The surface this antibody covers is mostly helical, with a hydrophobic patch on the helices and a loop rich in charged and polar side chains. It belongs to an RNA-binding protein, or possibly one domain of it, from unclassified Candidatus Omnitrophota.

Target sequence: MLDGILRNLGGGKVSQAGILGAVWAKAIGEAGAKHAKPMDIREGVLIVHVDSSSWLHKLTMEKMKILAQIKNELGESQVKDIKLRIGER

Starting antibody Fv: VH: EVQLVESGAEVKKPGSSVKVSCKASGGTFNSGQISWVRQAPGQGLEWMGRIVLLVQMARYAQKFQGRVTITADESTSTAYMELSSLRSEDTAVYYCARKIITPSGSARAYWGQGTTVTVSS VL: QSALTQPASVSGSLGQSVTISCTGTSSDVGDLEYVSWYQQHPGKAPNLMIYDTNRASGVSNRFSGSKSGNTASLTISGLQAEDEADYYCSSDTSNDLLVFGGGTKLTVL

Predicted structure:
Amino acid sequence: MLDGILRNLGGGKVSQAGILGAVWAKAIGEAGAKHAKPMDIREGVLIVHVDSSSWLHKLTMEKMKILAQIKNELGESQVKDIKLRIGER
Amino acid sequence: EVQLVESGAEVKKPGSSVKVSCKASGGTFNSGQISWVRQAPGQGLEWMGRIVLLVQMARYAQKFQGRVTITADESTSTAYMELSSLRSEDTAVYYCARKIITPSGSARAYWGQGTTVTVSS
Amino acid sequence: QSALTQPASVSGSLGQSVTISCTGTSSDVGDLEYVSWYQQHPGKAPNLMIYDTNRASGVSNRFSGSKSGNTASLTISGLQAEDEADYYCSSDTSNDLLVFGGGTKLTVL
Repeated sequence: MLDGILRNLGGGKVSQAGILGAVWAKAIGEAGAKHAKPMDIREGVLIVHVDSSSWLHKLTMEKMKILAQIKNELGESQVKDIKLRIGER
Repeated sequence: EVQLVESGAEVKKPGSSVKVSCKASGGTFNSGQISWVRQAPGQGLEWMGRIVLLVQMARYAQKFQGRVTITADESTSTAYMELSSLRSEDTAVYYCARKIITPSGSARAYWGQGTTVTVSS
Repeated sequence: QSALTQPASVSGSLGQSVTISCTGTSSDVGDLEYVSWYQQHPGKAPNLMIYDTNRASGVSNRFSGSKSGNTASLTISGLQAEDEADYYCSSDTSNDLLVFGGGTKLTVL
């Protein structure tokens, strides 16, 4: 659930979805953000929907780098892993 | 290489405020977090709070909620910690720190040299 | 008082091994999934030794971290005089705050 994690980052200036969106876009770049959207965080696993097999493969190859960048922004306890799935936005 | 340089020592009276600066060099200042940790004489480390630089949002330990404000200025690559309503118990060395997690799952940490704040009448 | 409990002191002889424990004592701490270990010599800033169970960059392989249940451990093998210092563990709480243990003074005999 996005709400629980984003409450812990401080109050009121940026929407919960906006904070996660900004962190995600920082981690994967503007081009990647158009093709991959964070959907939910469940038990520390960030669920991301990717719109194509080629982007799924690309992001899978970069997963450890992306995860380190997210942990550096949000803290290691907030996101422990990323699960990439083909899905519509 | 990332370096953190803090402002100089301060002597303060009870009831006043102190603002410690932490200037970062050798990297970007628009991502990651800066934490503030203090240590009273002969005592252990005490986490005060952190700021997430990308979104400029701070979180504080409950003990300091209402007395501490942590901010950052990207244009000068400087973080600040301000502690108000000072008491003698706030006499401590104040550190800024950041931890950078690597893709391999390891980490590096960077600490300022510490700022001594003495609260006495 | 601290949500993380460490022994106040431990000692060991040159060349021996010592283990310092860090135990979560509050429901607020939850799991000890990313415990960090810091070494601090007198008058100096702390130095990161272990992140979770991995050595920080440049740290000797004489230092190792482990965890089981709600206890994390720092083991120092082949004790040397310069290992005499204070050691702190840290962990996130369930409320995404951070806490330090009370610290352990290591004396090398």

All structures and binding effects here are computed predictions, not laboratory measurements. Antibody residues are labelled heavy or light, and numbering is sequential along each chain.

At the start, CDR-H2 lies over target I19, A22 and V23, while CDR-H1 and CDR-H3 reach target E73 and N72. The light chain meets the target loop around E76. Each round makes substitutions in the working design, the best variant so far.

## Round 1: light 92

What does light D92E do in CDR-L3?

Prediction: The substitution is predicted to stabilize the complex. Glutamate keeps aspartate's hydrogen bond to target S77, adds bonds to the backbone of target E76 and S77, and rests against target G75 and E76. Both acids sit near E76's negative charge, so the larger side chain probably just fits this loop better. Light E92 enters the working design.

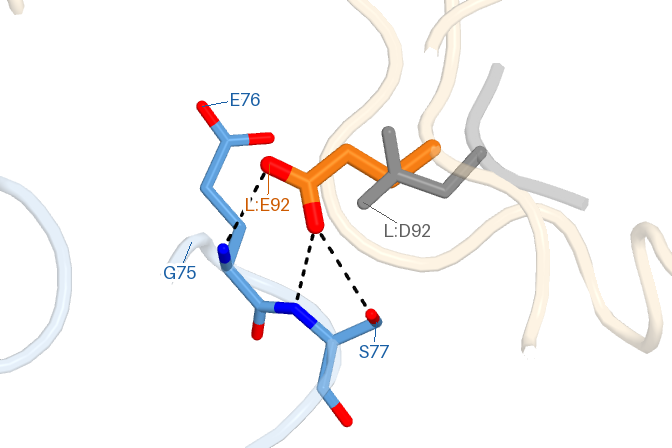
Light D92E beside target G75, E76 and S77, with the old side chain gray, the new one orange and target residues blue. Only one of the repeated predictions is pictured each time, with dashes for its possible hydrogen bonds; the text counts only contacts that most of the models share.

## Round 2: heavy 102

How does heavy T102P fare in CDR-H3?

Prediction: Modelled binding is sharply reduced. Threonine only grazes target A68, yet with proline the antibody cannot be placed reliably. Proline's restricted backbone may distort the loop. Threonine stays.

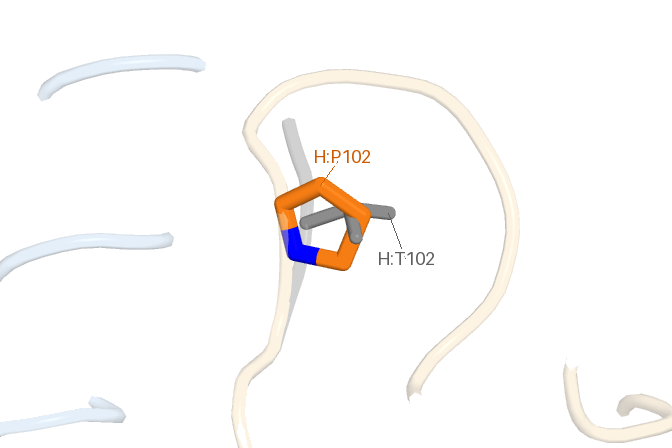
Heavy T102P, with no target residue near enough to draw.

## Round 3: heavy 57

Does heavy M57L make a difference in CDR-H2?

Prediction: Computed binding is essentially unchanged. Methionine leans on target I19, whereas leucine only brushes target L9, G10 and I19. That particular fit seems to matter little, and the working design keeps methionine.

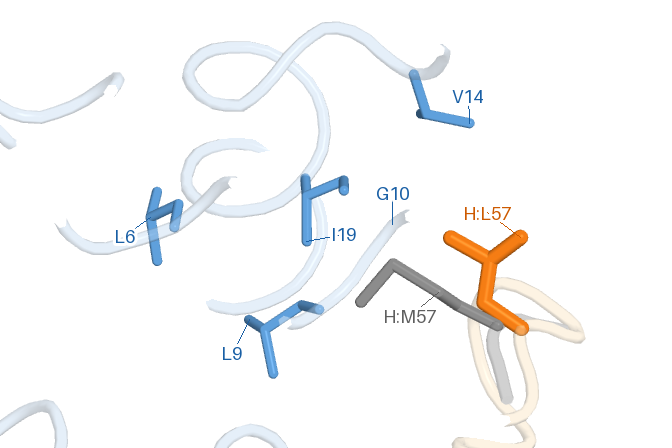
Heavy M57L among target L6, L9, G10, V14 and I19.

## Round 4: heavy 103

What follows from heavy P103L in CDR-H3?

Prediction: Leucine is predicted to destabilize the complex. Both residues sit against target K65, so the contacts do not explain the loss. Proline, which is retained, may help hold the loop's shape.

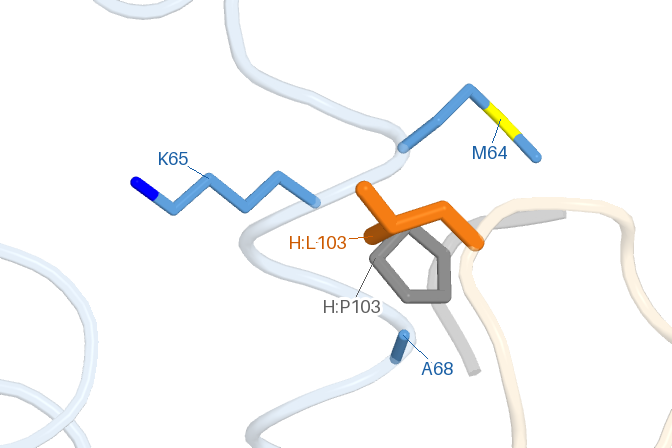
Heavy P103L with target M64, K65 and A68.

## Round 5: heavy 99

How does CDR-H3 respond to heavy K99H?

Prediction: This substitution is predicted to destabilize the complex severely. Lysine forms a salt bridge with target E76, while the histidine variant has no dependable binding arrangement. Shorter and mostly neutral, histidine probably cannot replace that charge pair. Lysine remains.

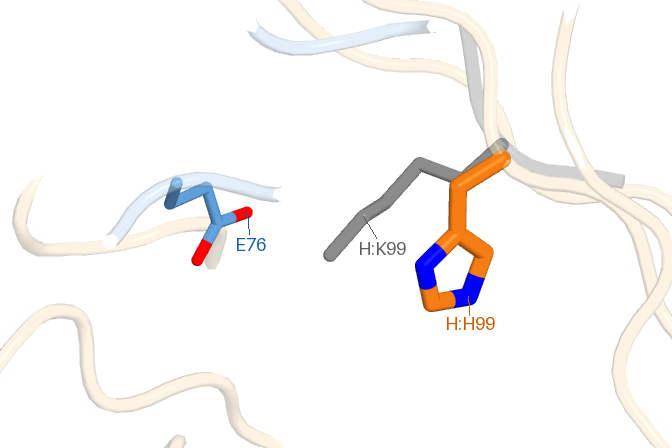
Heavy K99H and target E76.

## Round 6: heavy 34

What about heavy I34L in CDR-H1?

Prediction: The swap leaves predicted binding about the same. Neither isomer makes a lasting contact with the target, which plausibly explains the tolerance. Isoleucine is kept.

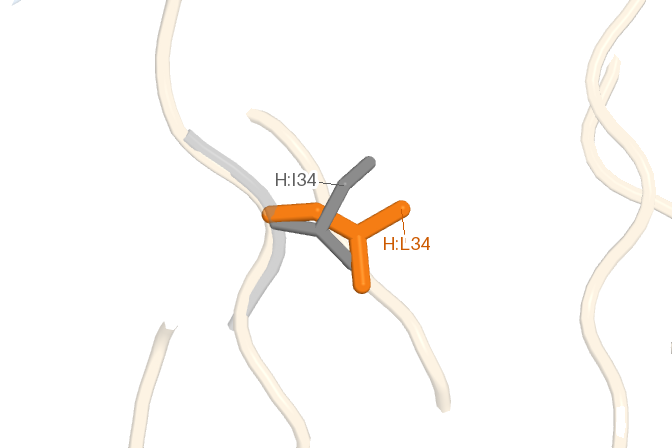
Heavy I34L, with no target residue within drawing range.

## Round 7: heavy 33 and light 92

What happens when heavy Q33M in CDR-H1 accompanies light E92D in CDR-L3?

Prediction: Together they reduce predicted binding. Heavy 33 trades hydrogen bonds to the backbone of target N72 and E73 for contact with target G75. Light 92 loses its hydrogen bonds but stays near the like charge of target E76. Contacts appear between heavy V55 and target I19, and between light Y34 and target K80.

Undoing round 1 could account for the decline, so methionine's share is unclear. Neither substitution is kept.

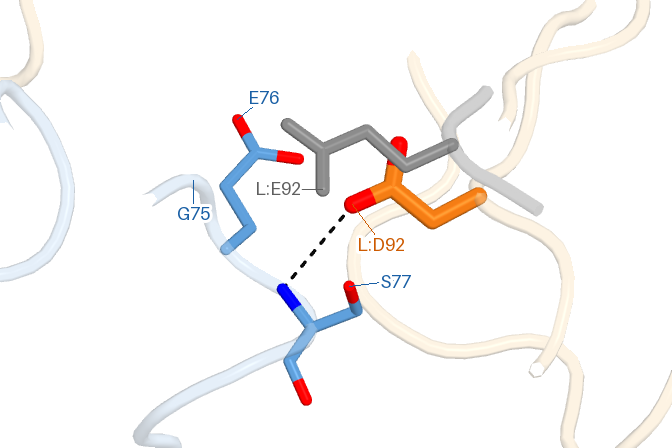
Light E92D beside target G75, E76 and S77.

## Round 8: heavy 55 and 102

What comes of pairing heavy V55I in CDR-H2 with heavy T102L in CDR-H3?

Prediction: The pair improves predicted binding. Isoleucine settles against target I19, where valine has no consistent contact. Leucine, like threonine, only skims target A68. Heavy V52 also gains contact with target I5, and light D96 with target G4.

Better hydrophobic coverage is a plausible reason, though neither substitution is tested alone. Both join the working design.

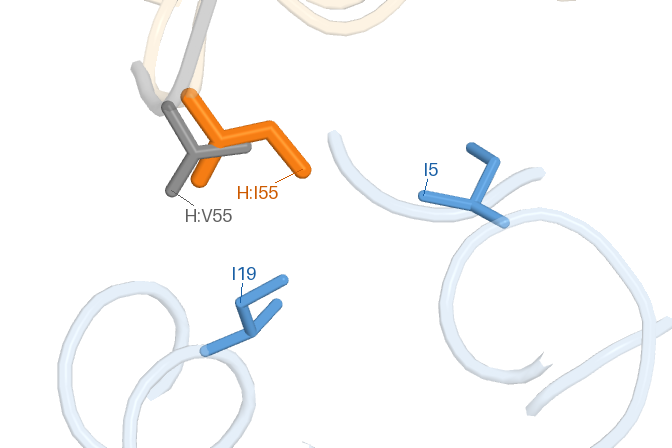
Heavy V55I with target I5 and I19.

## Round 9: heavy 30

Does heavy N30S matter in CDR-H1?

Prediction: Expected binding is roughly unchanged. The shorter serine gives up asparagine's hydrogen bond to target K26. Contacts with target I5 and R7 also go, while light D96 gains a hydrogen bond to target Q78, perhaps compensating. Asparagine stays.

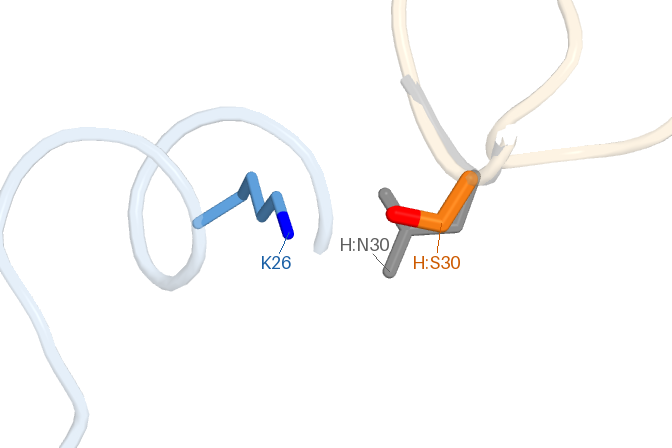
Heavy N30S next to target K26.

## Round 10: heavy 32

What is the effect of heavy G32L in CDR-H1?

Prediction: It is predicted to destabilize the complex greatly. Glycine's backbone hydrogen bond to target E73 gives way to leucine contact with target N72. Heavy Q33 loses its bond to the target E73 backbone, and light N95 its bond to target R7. A bulky side chain likely blocks the loop's close approach, and glycine is retained.

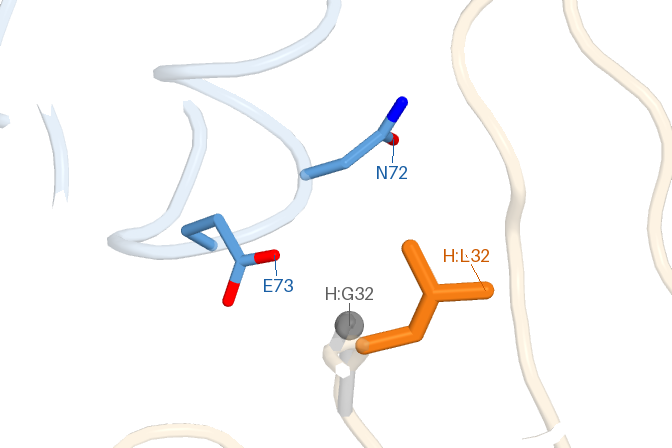
Heavy G32L with target N72 and E73.

## Round 11: heavy 31 and 101

How do heavy S31F in CDR-H1 and heavy I101P in CDR-H3 fare together?

Prediction: Modelled binding is heavily reduced, and no reliable placement emerges. Serine only brushes target K26 and E73, but isoleucine nestles against target K71, N72 and E76 and hydrogen-bonds to N72 through its backbone. Proline has no amide hydrogen and could break that bond, although phenylalanine may also contribute. Both are discarded.

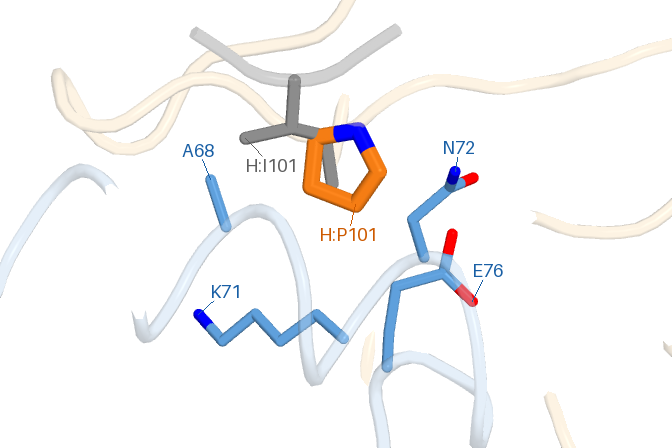
Heavy I101P with target A68, K71, N72 and E76.

## Round 12: heavy 101

And heavy I101F on its own?

Prediction: Phenylalanine is predicted to destabilize the complex markedly. Isoleucine's fit against target K71, N72 and E76 is replaced by an uncertain arrangement. Phenylalanine is hydrophobic and retains the amide hydrogen, which suggests that side-chain shape matters here. Isoleucine stays.

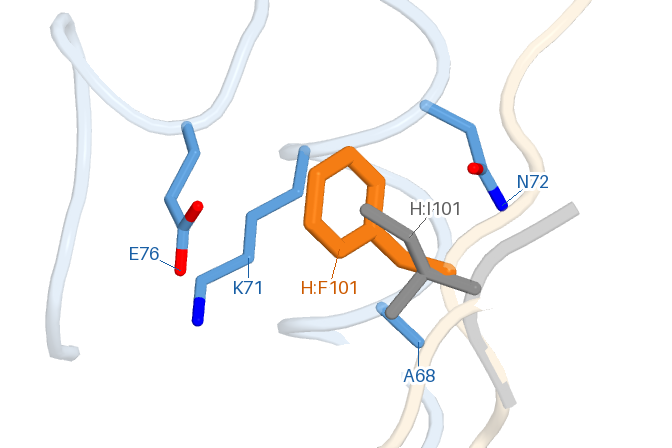
Heavy I101F with target A68, K71, N72 and E76.

## Round 13: heavy 55

What does heavy I55D do in CDR-H2?

Prediction: Computed binding is steeply reduced. Aspartate still lies against target I19, probably at the cost of shielding a charge from water. Heavy N30 and L54 also lose contact with target K26, and heavy V52 with target I5. The working design keeps isoleucine.

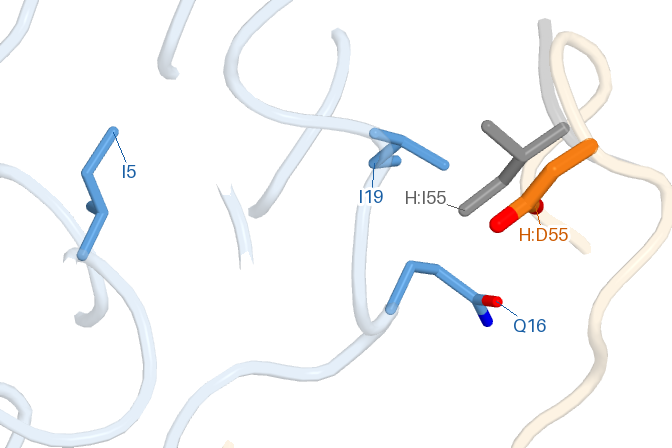
Heavy I55D near target I5, Q16 and I19.

## Round 14: light 95

How does light N95S play out in CDR-L3?

Prediction: There is little change in predicted binding. Asparagine hydrogen-bonds to target R7, whereas serine merely grazes target N8. Contacts with target G4 and I5 fade, possibly offset as heavy R59 engages target N8 and L9 and light D96 meets N8. Serine is not adopted.

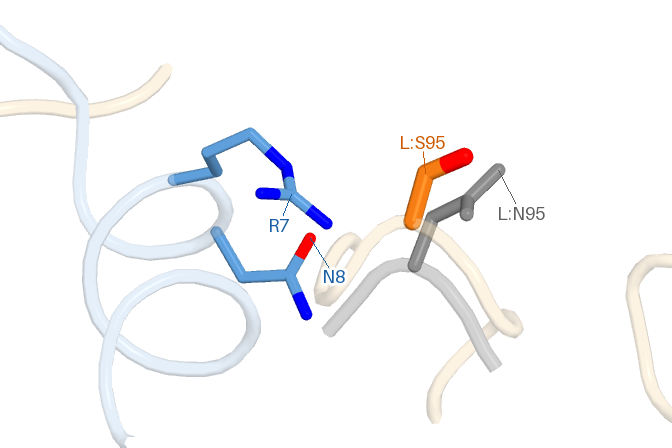
Light N95S beside target R7 and N8.

## Round 15: light 31

What follows from light D31E in CDR-L1?

Prediction: Modelled binding is effectively unchanged. Neither acid touches the target consistently, and the loss of light N95's hydrogen bond to target R7 carries no evident cost. Aspartate remains.

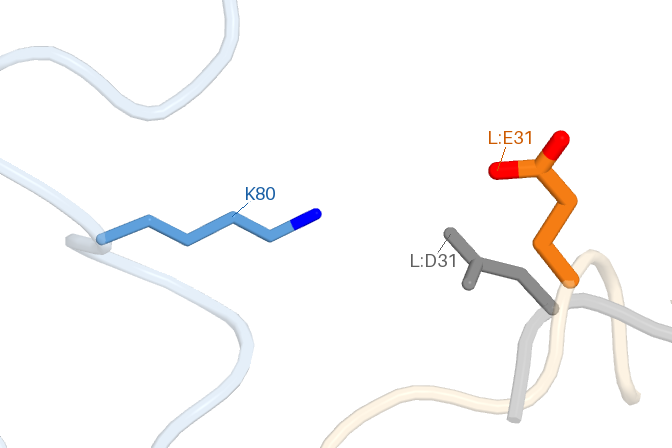
Light D31E and target K80.

## Round 16: heavy 33

How does CDR-H1 respond to heavy Q33V?

Prediction: Valine strongly reduces predicted binding. Glutamine hydrogen-bonds to the backbone of target E73, while valine only skims target N72, L74 and G75. Heavy N30 and G32 lose their bonds to target K26 and E73, respectively. Heavy V52 shifts from target I5 to L74, and other new contacts, including a bond from heavy S31 to target E73, do not make up the difference.

The short, branched side chain may change how the whole loop sits. Glutamine is kept.

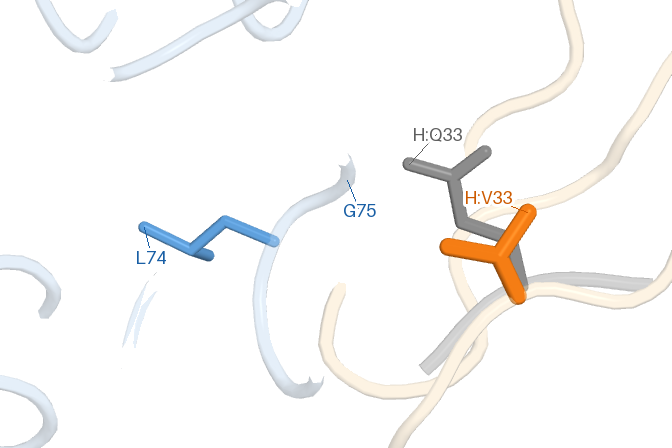
Heavy Q33V near target L74 and G75, with the old binder laid onto the new pose.

## Round 17: heavy 57 and light 92

What happens with heavy M57I in CDR-H2 plus light E92L in CDR-L3?

Prediction: The combination leaves predicted binding about level. Heavy 57 moves from target I5 and L9 to G10. Light 92 loses its hydrogen bonds and hardly reaches target E76 and S77, but also sheds a repelling charge. That relief may balance the losses, along with new bonds from heavy R59 and light Y34 to the backbone of target N8 and E76, respectively. The two effects cannot be separated, and neither substitution is carried forward.

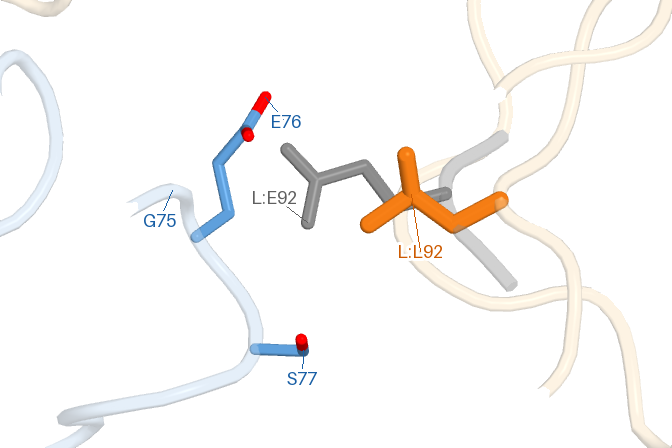
Light E92L beside target G75, E76 and S77.

## Round 18: heavy 52

What is the effect of heavy V52R in CDR-H2?

Prediction: Arginine is predicted to stabilize the complex. Valine contacts target I5, while arginine lies against target L74. Light S94 gains a backbone hydrogen bond to target Q78, and heavy Q33 loses its bond to the target E73 backbone. No new salt bridge appears, so the benefit may come from arginine's reach. Heavy R52 enters the working design.

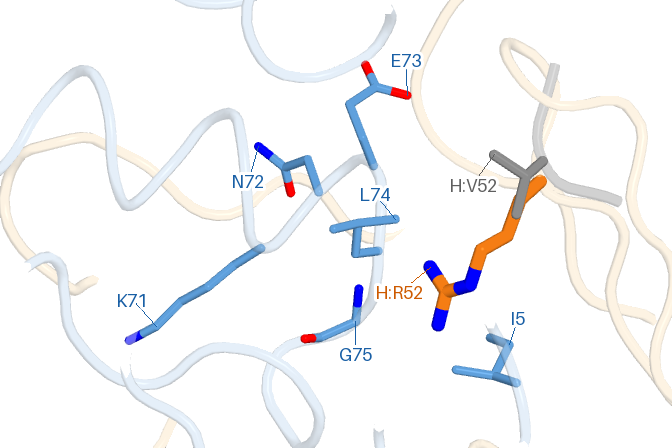
Heavy V52R with target I5 and K71 through G75.

## The resulting design

The best design overall carries light D92E and heavy V52R, V55I and T102L. Its predicted binding is greatly improved over the start, and its interface is modelled with confidence.

Final sequence: VH: EVQLVESGAEVKKPGSSVKVSCKASGGTFNSGQISWVRQAPGQGLEWMGRIRLLIQMARYAQKFQGRVTITADESTSTAYMELSSLRSEDTAVYYCARKIILPSGSARAYWGQGTTVTVSS VL: QSALTQPASVSGSLGQSVTISCTGTSSDVGDLEYVSWYQQHPGKAPNLMIYDTNRASGVSNRFSGSKSGNTASLTISGLQAEDEADYYCSSETSNDLLVFGGGTKLTVL

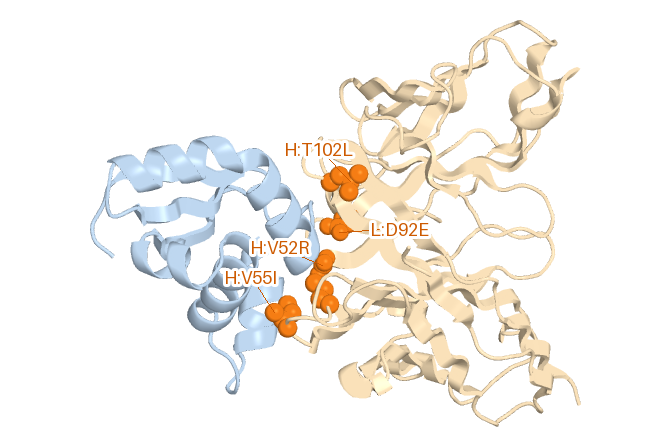
The whole final complex, with the target pale blue, the binder pale orange and side chains that differ from the start as orange spheres.

## What this target wants

Around the target loop, the predictions favor complementary charges and hydrogen bonds. Heavy K99 pairs with target E76, flanked by light Y34 and Y51, and light E33 pairs with target K80, though those three light positions are untested. At light 92, glutamate is preferred to aspartate, with leucine tolerated alongside heavy M57I.

Along target K65 to L74, they favor isoleucine at heavy 101, proline at heavy 103, glycine at heavy 32 and the long arginine at heavy 52. Glutamine is preferred at heavy 33, even though its hydrogen bond is absent from the final model. The hydrophobic patch takes nonpolar partners, with heavy L54 on target V23 and heavy I55 on target I19. Heavy 30, 34 and 57 and light 31 and 95 tolerate the conservative substitutions tried.

The predictions argue against bulk at heavy 32, valine at heavy 33, an acid at heavy 55 and histidine at heavy 99. They also disfavor substitutions likely to reshape CDR-H3: phenylalanine at heavy 101, proline at heavy 102 and, less severely, leucine at heavy 103.